# Fitting a nanobody to a bacterial DUF3630 family protein

A phenylalanine on one helix of the target, a bacterial DUF3630 family protein, lay among four side chains of the starting nanobody. Every gain or setback described here, like every structure, was estimated by computation rather than measured.

Target sequence: MKPSNRLEIDTLDNEWRDKDSVMLHACFQILKDCVNKERLLDGYTDWESDEKHRNAKAEIEFLYHWWISYSKPAEADFDNYELENEMLVRLINVRWALWT

Starting nanobody: QVQLVESGGGLVQPGGSLRLSCVASGFTFSDNIATAMGWFRQAPGKEREGLSRIFTYGEPITSYSDSVKGRFTISRDNAKNTVYLQMNSLKPEDTAVYYCARLGTGVNSRDEDNYWGQGTQVTVSS

The predicted pose of the binder on its target:
Amino acid sequence: MKPSNRLEIDTLDNEWRDKDSVMLHACFQILKDCVNKERLLDGYTDWESDEKHRNAKAEIEFLYHWWISYSKPAEADFDNYELENEMLVRLINVRWALWT
Amino acid sequence: QVQLVESGGGLVQPGGSLRLSCVASGFTFSDNIATAMGWFRQAPGKEREGLSRIFTYGEPITSYSDSVKGRFTISRDNAKNTVYLQMNSLKPEDTAVYYCARLGTGVNSRDEDNYWGQGTQVTVSS
Repeated sequence: MKPSNRLEIDTLDNEWRDKDSVMLHACFQILKDCVNKERLLDGYTDWESDEKHRNAKAEIEFLYHWWISYSKPAEADFDNYELENEMLVRLINVRWALWT
Repeated sequence: QVQLVESGGGLVQPGGSLRLSCVASGFTFSDNIATAMGWFRQAPGKEREGLSRIFTYGEPITSYSDSVKGRFTISRDNAKNTVYLQMNSLKPEDTAVYYCARLGTGVNSRDEDNYWGQGTQVTVSS
């Protein structure tokens, strides 16, 4: 178990990046770590306790899988800044559930 | 084993249309495994160019390169495990081999790289 709040962004290399990009990758790395390292979806939260929790679980699952697919390097620039902002807002709206 | 088989290519006159299909096997779009499917093309002596991408988990989020936006439409049919590329207003510069791809989903498997089909030739000429 790693009790540290150290964030390692595994979707960026060591090259310098503008901070809007770093912010995007950092925010979704936090989600990814919650799901993978802290077992958010298989932990203490009763995701079936009411509609709010069921909806939050579905949203977290969608955002996680979207990020896994979106963040993989591709041989083309399919980046979409407006979409990224939309997904960041959705992550913010579910932030209340990111605790274990 | 992941396999992608493209079809629907051929010879078409400028301004014409074609619809490409890509049938996938070895995985299912409707599974809970996050993935994206894409269309790419490569003309002789050119680097491979990404054209379009569609997210296969849940919401069918699509993206397009500037070179094809407005002319090409990506779609999918999860029941048939198939991705489509509708190509309208075709131009001679669209002449290329068109490839379907499953875009990588993880670092712990062969998914670190894209999986490619064999390609289908599209020729736009008078």

Numbering runs sequentially along each chain and follows no antibody scheme. The phenylalanine was target Phe62, and its neighbours were Phe55, Tyr57, Glu59 and Ile61 of the binder's CDR2, the second of three recognition loops. Elsewhere, binder Ala34 touched target His65, binder Arg53 and Ser63 met target Phe78, and binder Arg48 and Trp116 reached target Glu75. Each round altered the current lead, the highest-ranked design up to that point.

## Round 1

With G106T and S109Y in CDR3, the design came out ahead of the start in the prediction and became the current lead. Neither position had held a steady contact. Thr106 now rested against target Thr11, Ser71 and Lys72 and hydrogen-bonded to target Lys32, Ser71 and the Ile68 backbone, while Tyr109 found no lasting partner. Threonine adds a hydroxyl and is less flexible than glycine, so it may have anchored the loop.

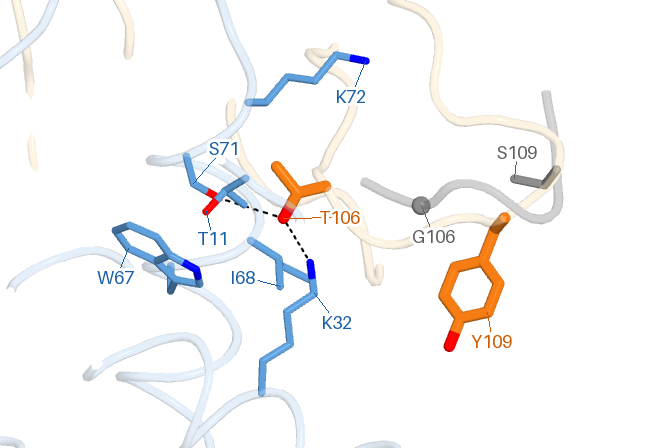
G106T and S109Y near target Thr11, Lys32, Ile68, Ser71 and Lys72, with old side chains gray, new ones orange and target residues blue. Dashes in these pictures mark polar contacts in a single prediction; the text counts only contacts that most of the models share.

## Round 2

Y57F in CDR2, with G104D, T105F and T106D in CDR3, ranked far lower than the current lead. No reliable pose emerged, leaving only the old contacts as a guide. A bulky phenylalanine may have crowded target Ile68, where binder Thr105 had rested, and aspartate may have disrupted the hydrogen bonds of Thr106.

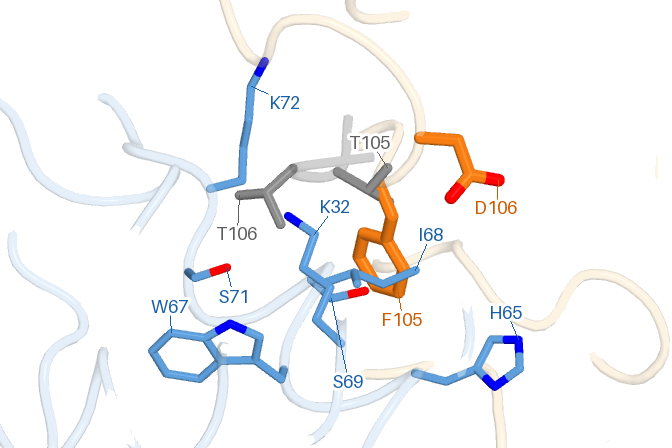
T106D and T105F beside target Lys32, Ile68, Ser71 and Lys72.

## Round 3

The CDR2 changes R53S and E59D came out far behind, and the binder could not be placed with confidence. Both shortened a side chain. Serine probably could not cover target Tyr70 and Phe78 as Arg53 had, and aspartate may have fallen short of Glu59's salt bridge to target Arg90.

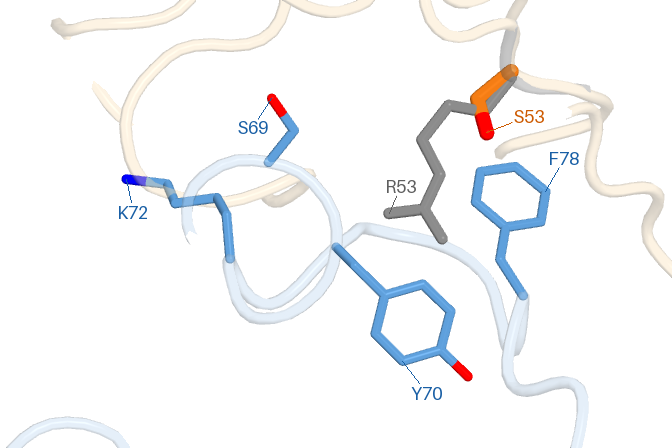
R53S near target Ser69, Tyr70, Lys72 and Phe78.

## Round 4

Pairing A36Y in CDR1 with F55I in CDR2 gave a much lower rank and no dependable pose. Binder Phe55 had nestled among target Phe62, His65, Trp66 and Ser69, a largely aromatic patch likely to suit a flat ring. Binder Ala36 had only grazed target Ser69, but a tyrosine may have lacked room there.

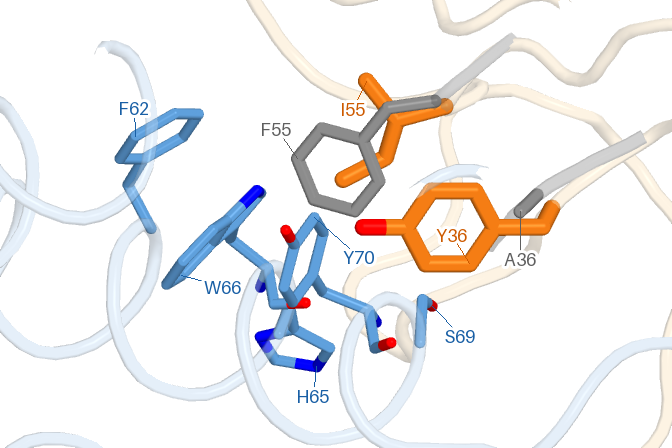
F55I and A36Y against target Phe62, His65, Trp66 and Ser69.

## Round 5

R53M, F55E, Y57L and E59Q, all in CDR2, left the design far behind in the prediction, its placement uncertain. They removed two rings from beside target Phe62 and His65, the arginine on target Phe78 and the charge paired with target Arg90. Burying glutamate at binder position 55 would probably be costly, since a charge must shed water to enter such a patch.

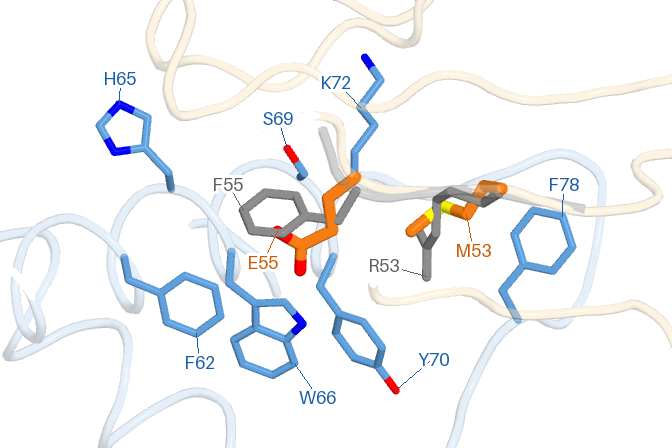
F55E and R53M with target Phe62, Trp66, Tyr70 and Phe78.

## Round 6

A variant carrying F55V, Y57N and I61W in CDR2 and G104D in CDR3 ranked far lower and had no convincing pose. Valine and asparagine offered less surface than the rings that had covered target Phe62 and His65. Tryptophan may have posed the opposite problem, overfilling the place of binder Ile61 against target Phe62 and Leu83.

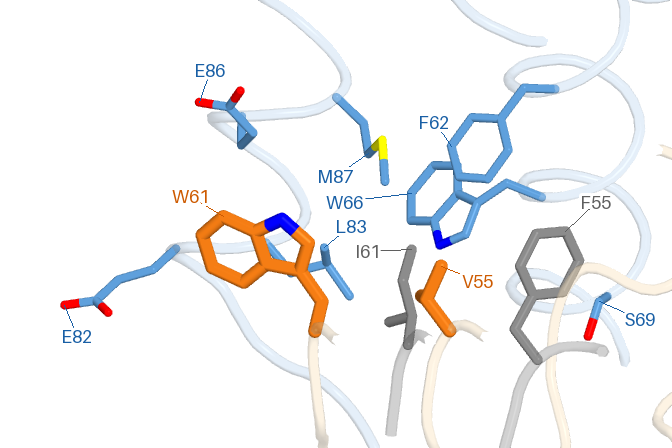
I61W and F55V among target Phe62, Trp66, Leu83 and Met87.

## Round 7

G58R in CDR2 and N108D in CDR3 ranked higher, and both passed into the current lead. Neither old residue had touched the target steadily. Arg58 lay along target Ala58 and Phe62, hydrogen-bonded to that alanine's backbone and formed a salt bridge with target Glu61, whereas Asp108 merely brushed target Asn36.

Arginine's long stem and positive tip seemed the likelier source of the gain, although it was not tested alone. Binder Asn32, Tyr109 and Asp111 also picked up contacts with target His65, Asp10 and Lys72, respectively.

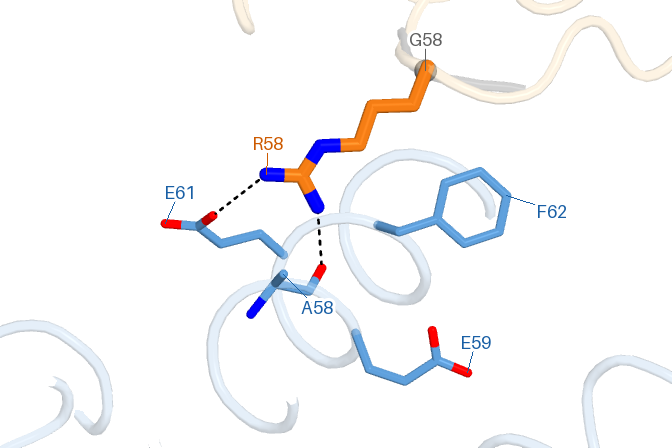
G58R beside target Ala58, Glu61 and Phe62.

## Round 8

S30N and A36N in CDR1, together with Y57F and I61V in CDR2, came out ahead and were carried forward. Binder Asn36 hydrogen-bonded to target Ser69, which alanine had scarcely reached. Phe57 kept the tyrosine's contacts and added target Glu61, suggesting that the hydroxyl was dispensable. Val61 met target Phe62, Leu83 and Met87 just as isoleucine had, and position 30 still had no steady partner. The credit could not be divided among the four.

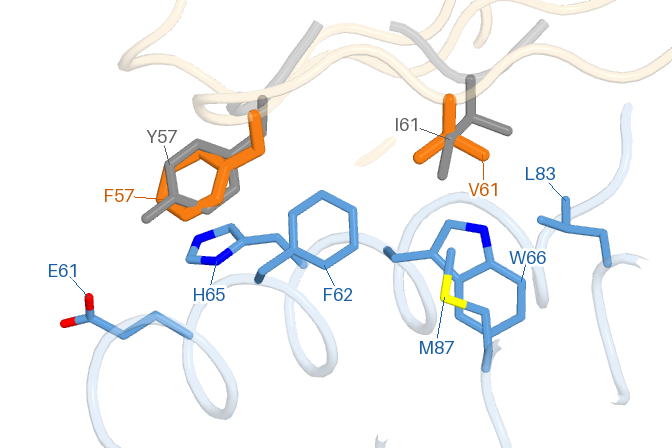
I61V and Y57F with target Glu61, Phe62, His65, Leu83 and Met87.

## Round 9

The combination of A34P in CDR1, E59Y in CDR2, and G104S and T105I in CDR3 ranked higher and became the current lead. Tyr59 stayed against target Phe62 and replaced the salt bridge to target Arg90 with a hydrogen bond. Ser104 hydrogen-bonded to target Lys72, which glycine had only skimmed.

Pro34 kept the contact with target His65 and perhaps stiffened its loop, while Ile105 touched target Ser69 more lightly than threonine had. Framework Gly50 also gained a backbone hydrogen bond with target Glu75, so the benefit may have been spread widely.

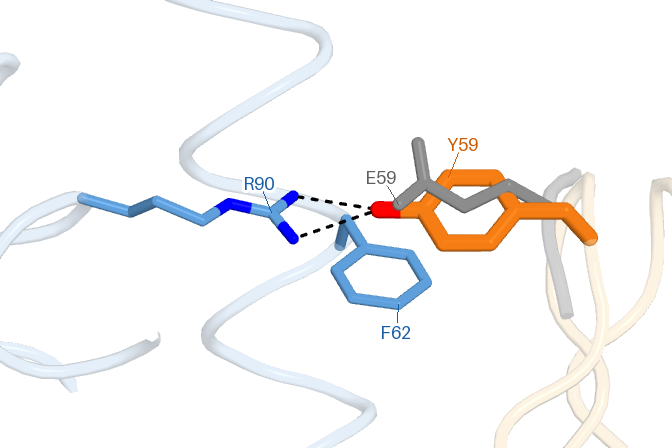
E59Y next to target Phe62 and Arg90.

## Round 10

S104Q and V107M in CDR3 put the design far behind in the prediction. Gln104 lost serine's hydrogen bond to target Lys72. Met107 gave up valine's packing and backbone hydrogen bond with target Lys32, only grazing target Asn36 and Tyr64. The longer side chains apparently fitted this stretch poorly, and new contacts elsewhere did not compensate.

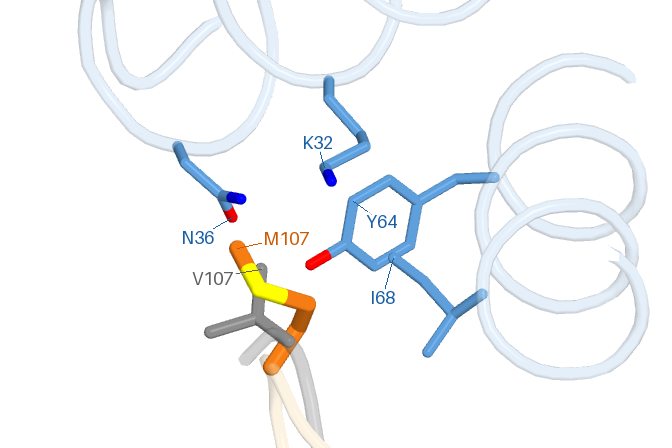
V107M near target Lys32, Asn36, Tyr64 and Ile68.

## Round 11

Changing CDR2 by F57E and R58L produced a far lower rank and no trustworthy pose. Binder Phe57 had leaned on target Glu61, Phe62 and His65, and Arg58 had paired with that same glutamate. The changes removed a ring and a complementary charge while adding an acid that target Glu61 would be expected to repel.

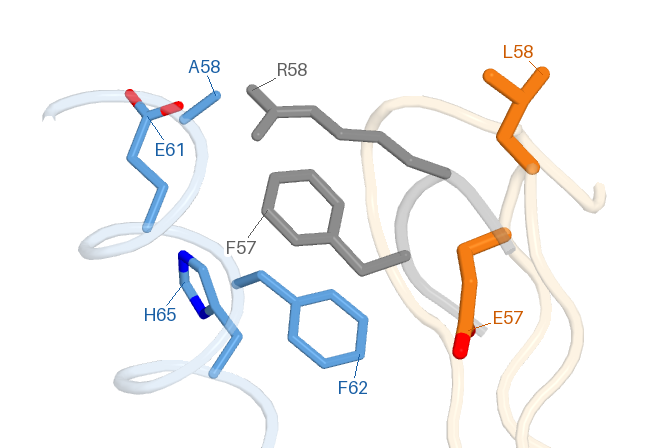
F57E and R58L beside target Ala58, Glu61, Phe62 and His65.

## Round 12

N36T in CDR1 and R53Y in CDR2 came out far behind. Local contacts did not explain this, since Thr36 still met target Ser69, now by a hydrogen bond, and Tyr53 still lay on target Phe78. However, the pose shifted, breaking hydrogen bonds from binder Gly50 to target Glu75 and from binder Ser104 and the Thr106 backbone to target Lys72. Those indirect losses may have been the cost.

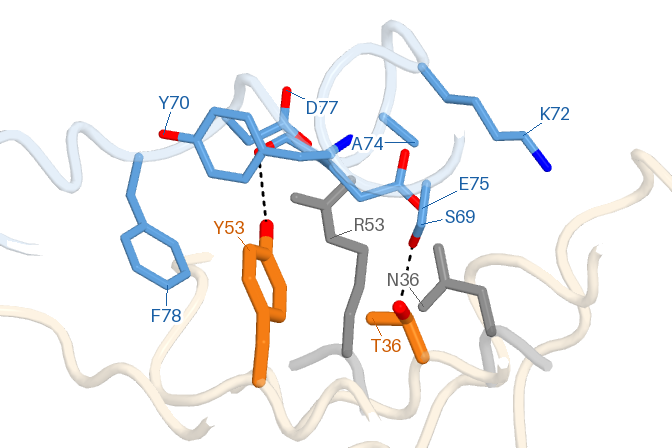
R53Y and N36T with target Ser69, Lys72, Glu75 and Phe78.

## Round 13

With R58Y in CDR2 and D111E in CDR3, the design ranked much lower. Tyr58 made no steady contact, forfeiting arginine's hold on target Ala58 and Glu61. Binder Asp111 had hydrogen-bonded through its backbone to target Lys72, whereas the longer Glu111 brought its charge close to target Glu75, probably causing repulsion. Binder Thr106, Val107 and Asp108 lost hydrogen bonds as well.

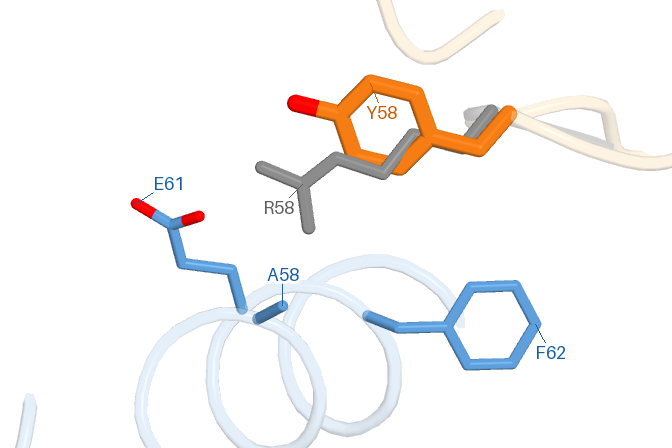
R58Y near target Ala58, Glu61 and Phe62.

## Round 14

The reversion Y59E in CDR2, combined with V107I in CDR3, came out behind the current lead. Glu59 still touched target Phe62 and regained its salt bridge to target Arg90, but Ile107 lost valine's contacts with target Lys32. Binder Phe55 also slipped off target Phe62. Either change could have been responsible, and restoring a salt bridge did not ensure a better design.

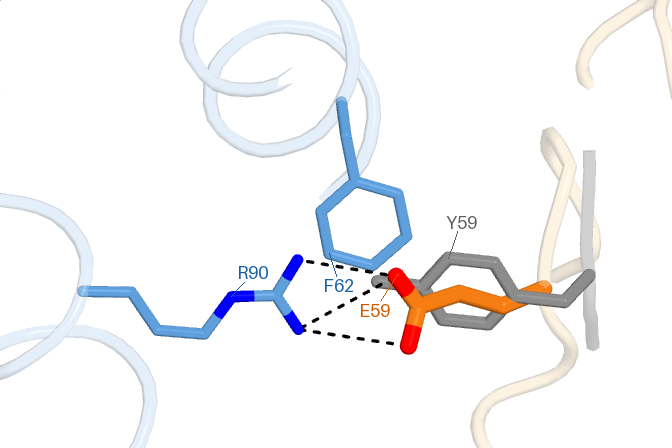
Y59E beside target Phe62 and Arg90.

## Round 15

Three reversions, P34A and N36A in CDR1 and V61I in CDR2, joined Y109T in CDR3 and ranked far lower. Binder Tyr109 had by now spread across target Thr11, Ser71, Lys72 and Pro73, while the small threonine hardly reached the lysine. That lost surface was a plausible cause, although Ala36 also loosened the contact with target Ser69. Binder positions 34 and 61 stayed engaged.

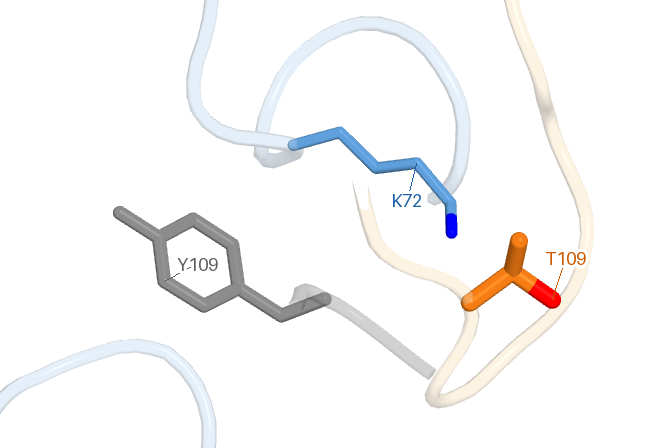
Y109T next to target Lys72.

## Round 16

R53I, F55I and F57H in CDR2, plus T106W in CDR3, fell far behind in the prediction, with no credible pose. The CDR2 changes replaced side chains that had covered target Phe62, His65, Trp66 and Phe78. Tryptophan also removed the hydroxyl that binder Thr106 had offered target Lys72, so both loops may have lost their footing.

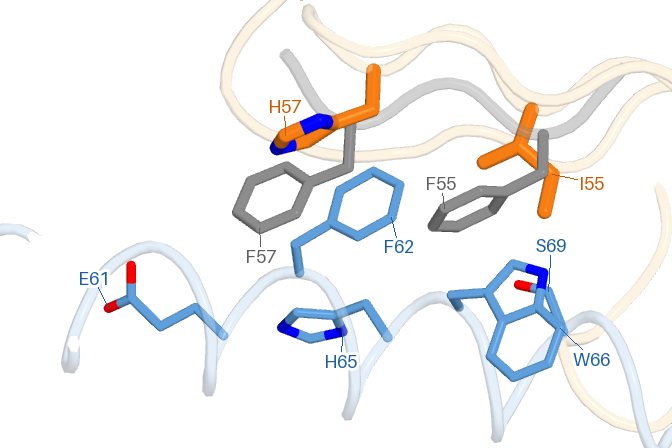
F55I and F57H against target Glu61, Phe62, His65 and Trp66.

## Round 17

F55M in CDR2 came with T106E, V107I and Y109L in CDR3, and the variant ranked far lower, its position unresolved. Methionine is hydrophobic but lacks the rigid face that Phe55 had presented to the target's aromatic patch. Glutamate might have seemed a good partner for target Lys72, but any such benefit was hidden among changes to the residues touching target Lys32 and Pro73.

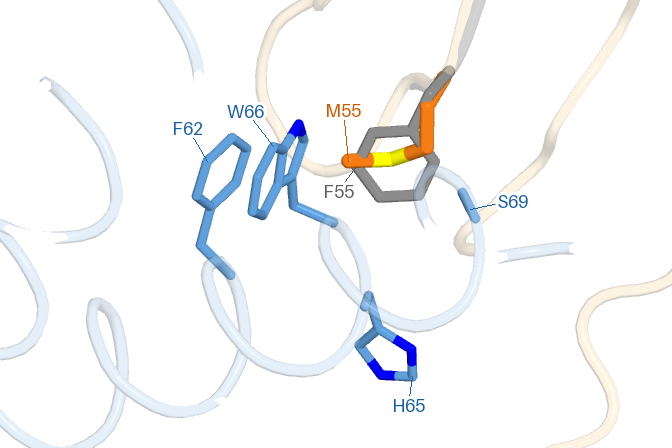
F55M among target Phe62, His65, Trp66 and Ser69.

## Round 18

Spread over all three loops, N36A, R58G, Y109T and E112V came out far behind and yielded no reliable complex. The old residues had engaged target Ser69, Glu61 and the surface around Pro73. Every replacement was smaller, which probably thinned the interface in several places at once.

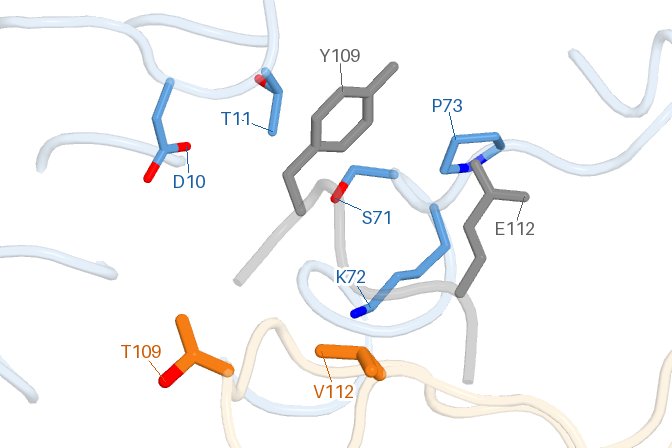
Y109T and E112V near target Thr11, Ser71, Lys72 and Pro73.

## Round 19

R53H and V61W in CDR2, with I105N and D111Q in CDR3, ranked far lower and left the pose in doubt. Tryptophan may have been too large where binder Val61 had met target Leu83, and histidine may not have matched arginine's reach to target Phe78. The CDR3 changes were harder to judge, because Ile105 had made only glancing contacts and Asp111 had used its backbone.

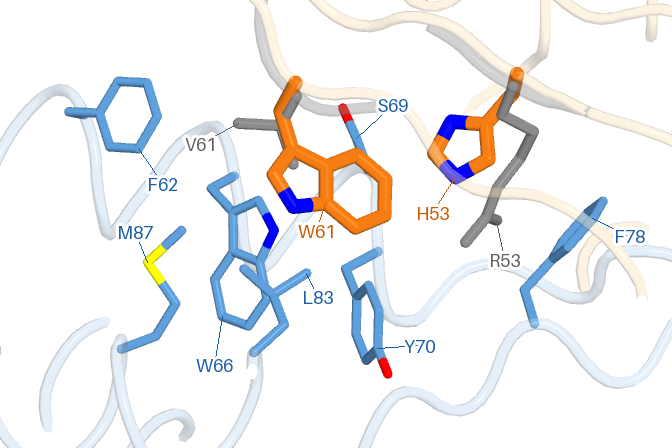
V61W and R53H with target Phe62, Tyr70, Phe78 and Leu83.

## The final design

The lead from round 9 was the best overall and ranked far higher than the start, with a confidently predicted interface. It carried G106T and S109Y from round 1; G58R and N108D from round 7; S30N, A36N, Y57F and I61V from round 8; and A34P, E59Y, G104S and T105I from round 9.

Final sequence: QVQLVESGGGLVQPGGSLRLSCVASGFTFNDNIPTNMGWFRQAPGKEREGLSRIFTFRYPVTSYSDSVKGRFTISRDNAKNTVYLQMNSLKPEDTAVYYCARLSITVDYRDEDNYWGQGTQVTVSS

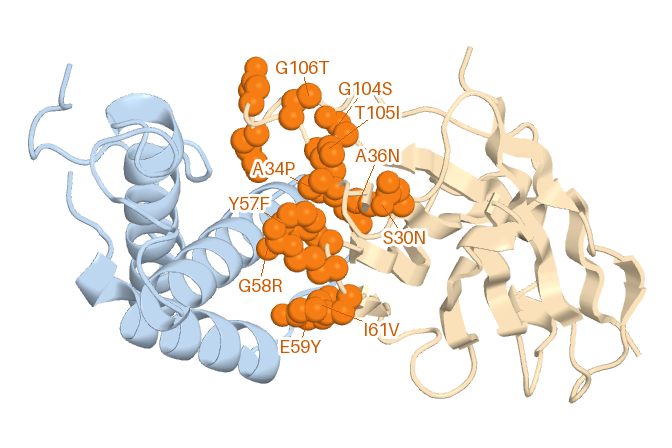
The final complex, with the target pale blue, the binder pale orange and side chains that differ from the start as orange spheres.

## What the target wants from a binder

Because changes always came in groups, preferences at single positions remained inferences. In CDR2, the predictions favored aromatic rings around target Phe62 and His65: phenylalanine at binder positions 55 and 57, and at 59 a tyrosine that also reached target Arg90. They favored a modest aliphatic residue at binder position 61 against target Leu83, and arginines at 53 and 58 for target Phe78 and Glu61.

In CDR3, they favored small hydroxyl side chains at 104 and 106 for target Lys72, valine at 107 for target Lys32, and a broad tyrosine at 109. Binder Asn36 on target Ser69, and framework Arg48 and Gly50 on target Glu75, supported these two loops.

The predictions disfavored designs that lost the ring at binder position 55 or 57, replaced Arg53 or Arg58, put tryptophan at 61, or enlarged 104, 106 or 107 beyond serine, threonine and valine. They also argued against bringing an acidic side chain close to target Glu61 or Glu75.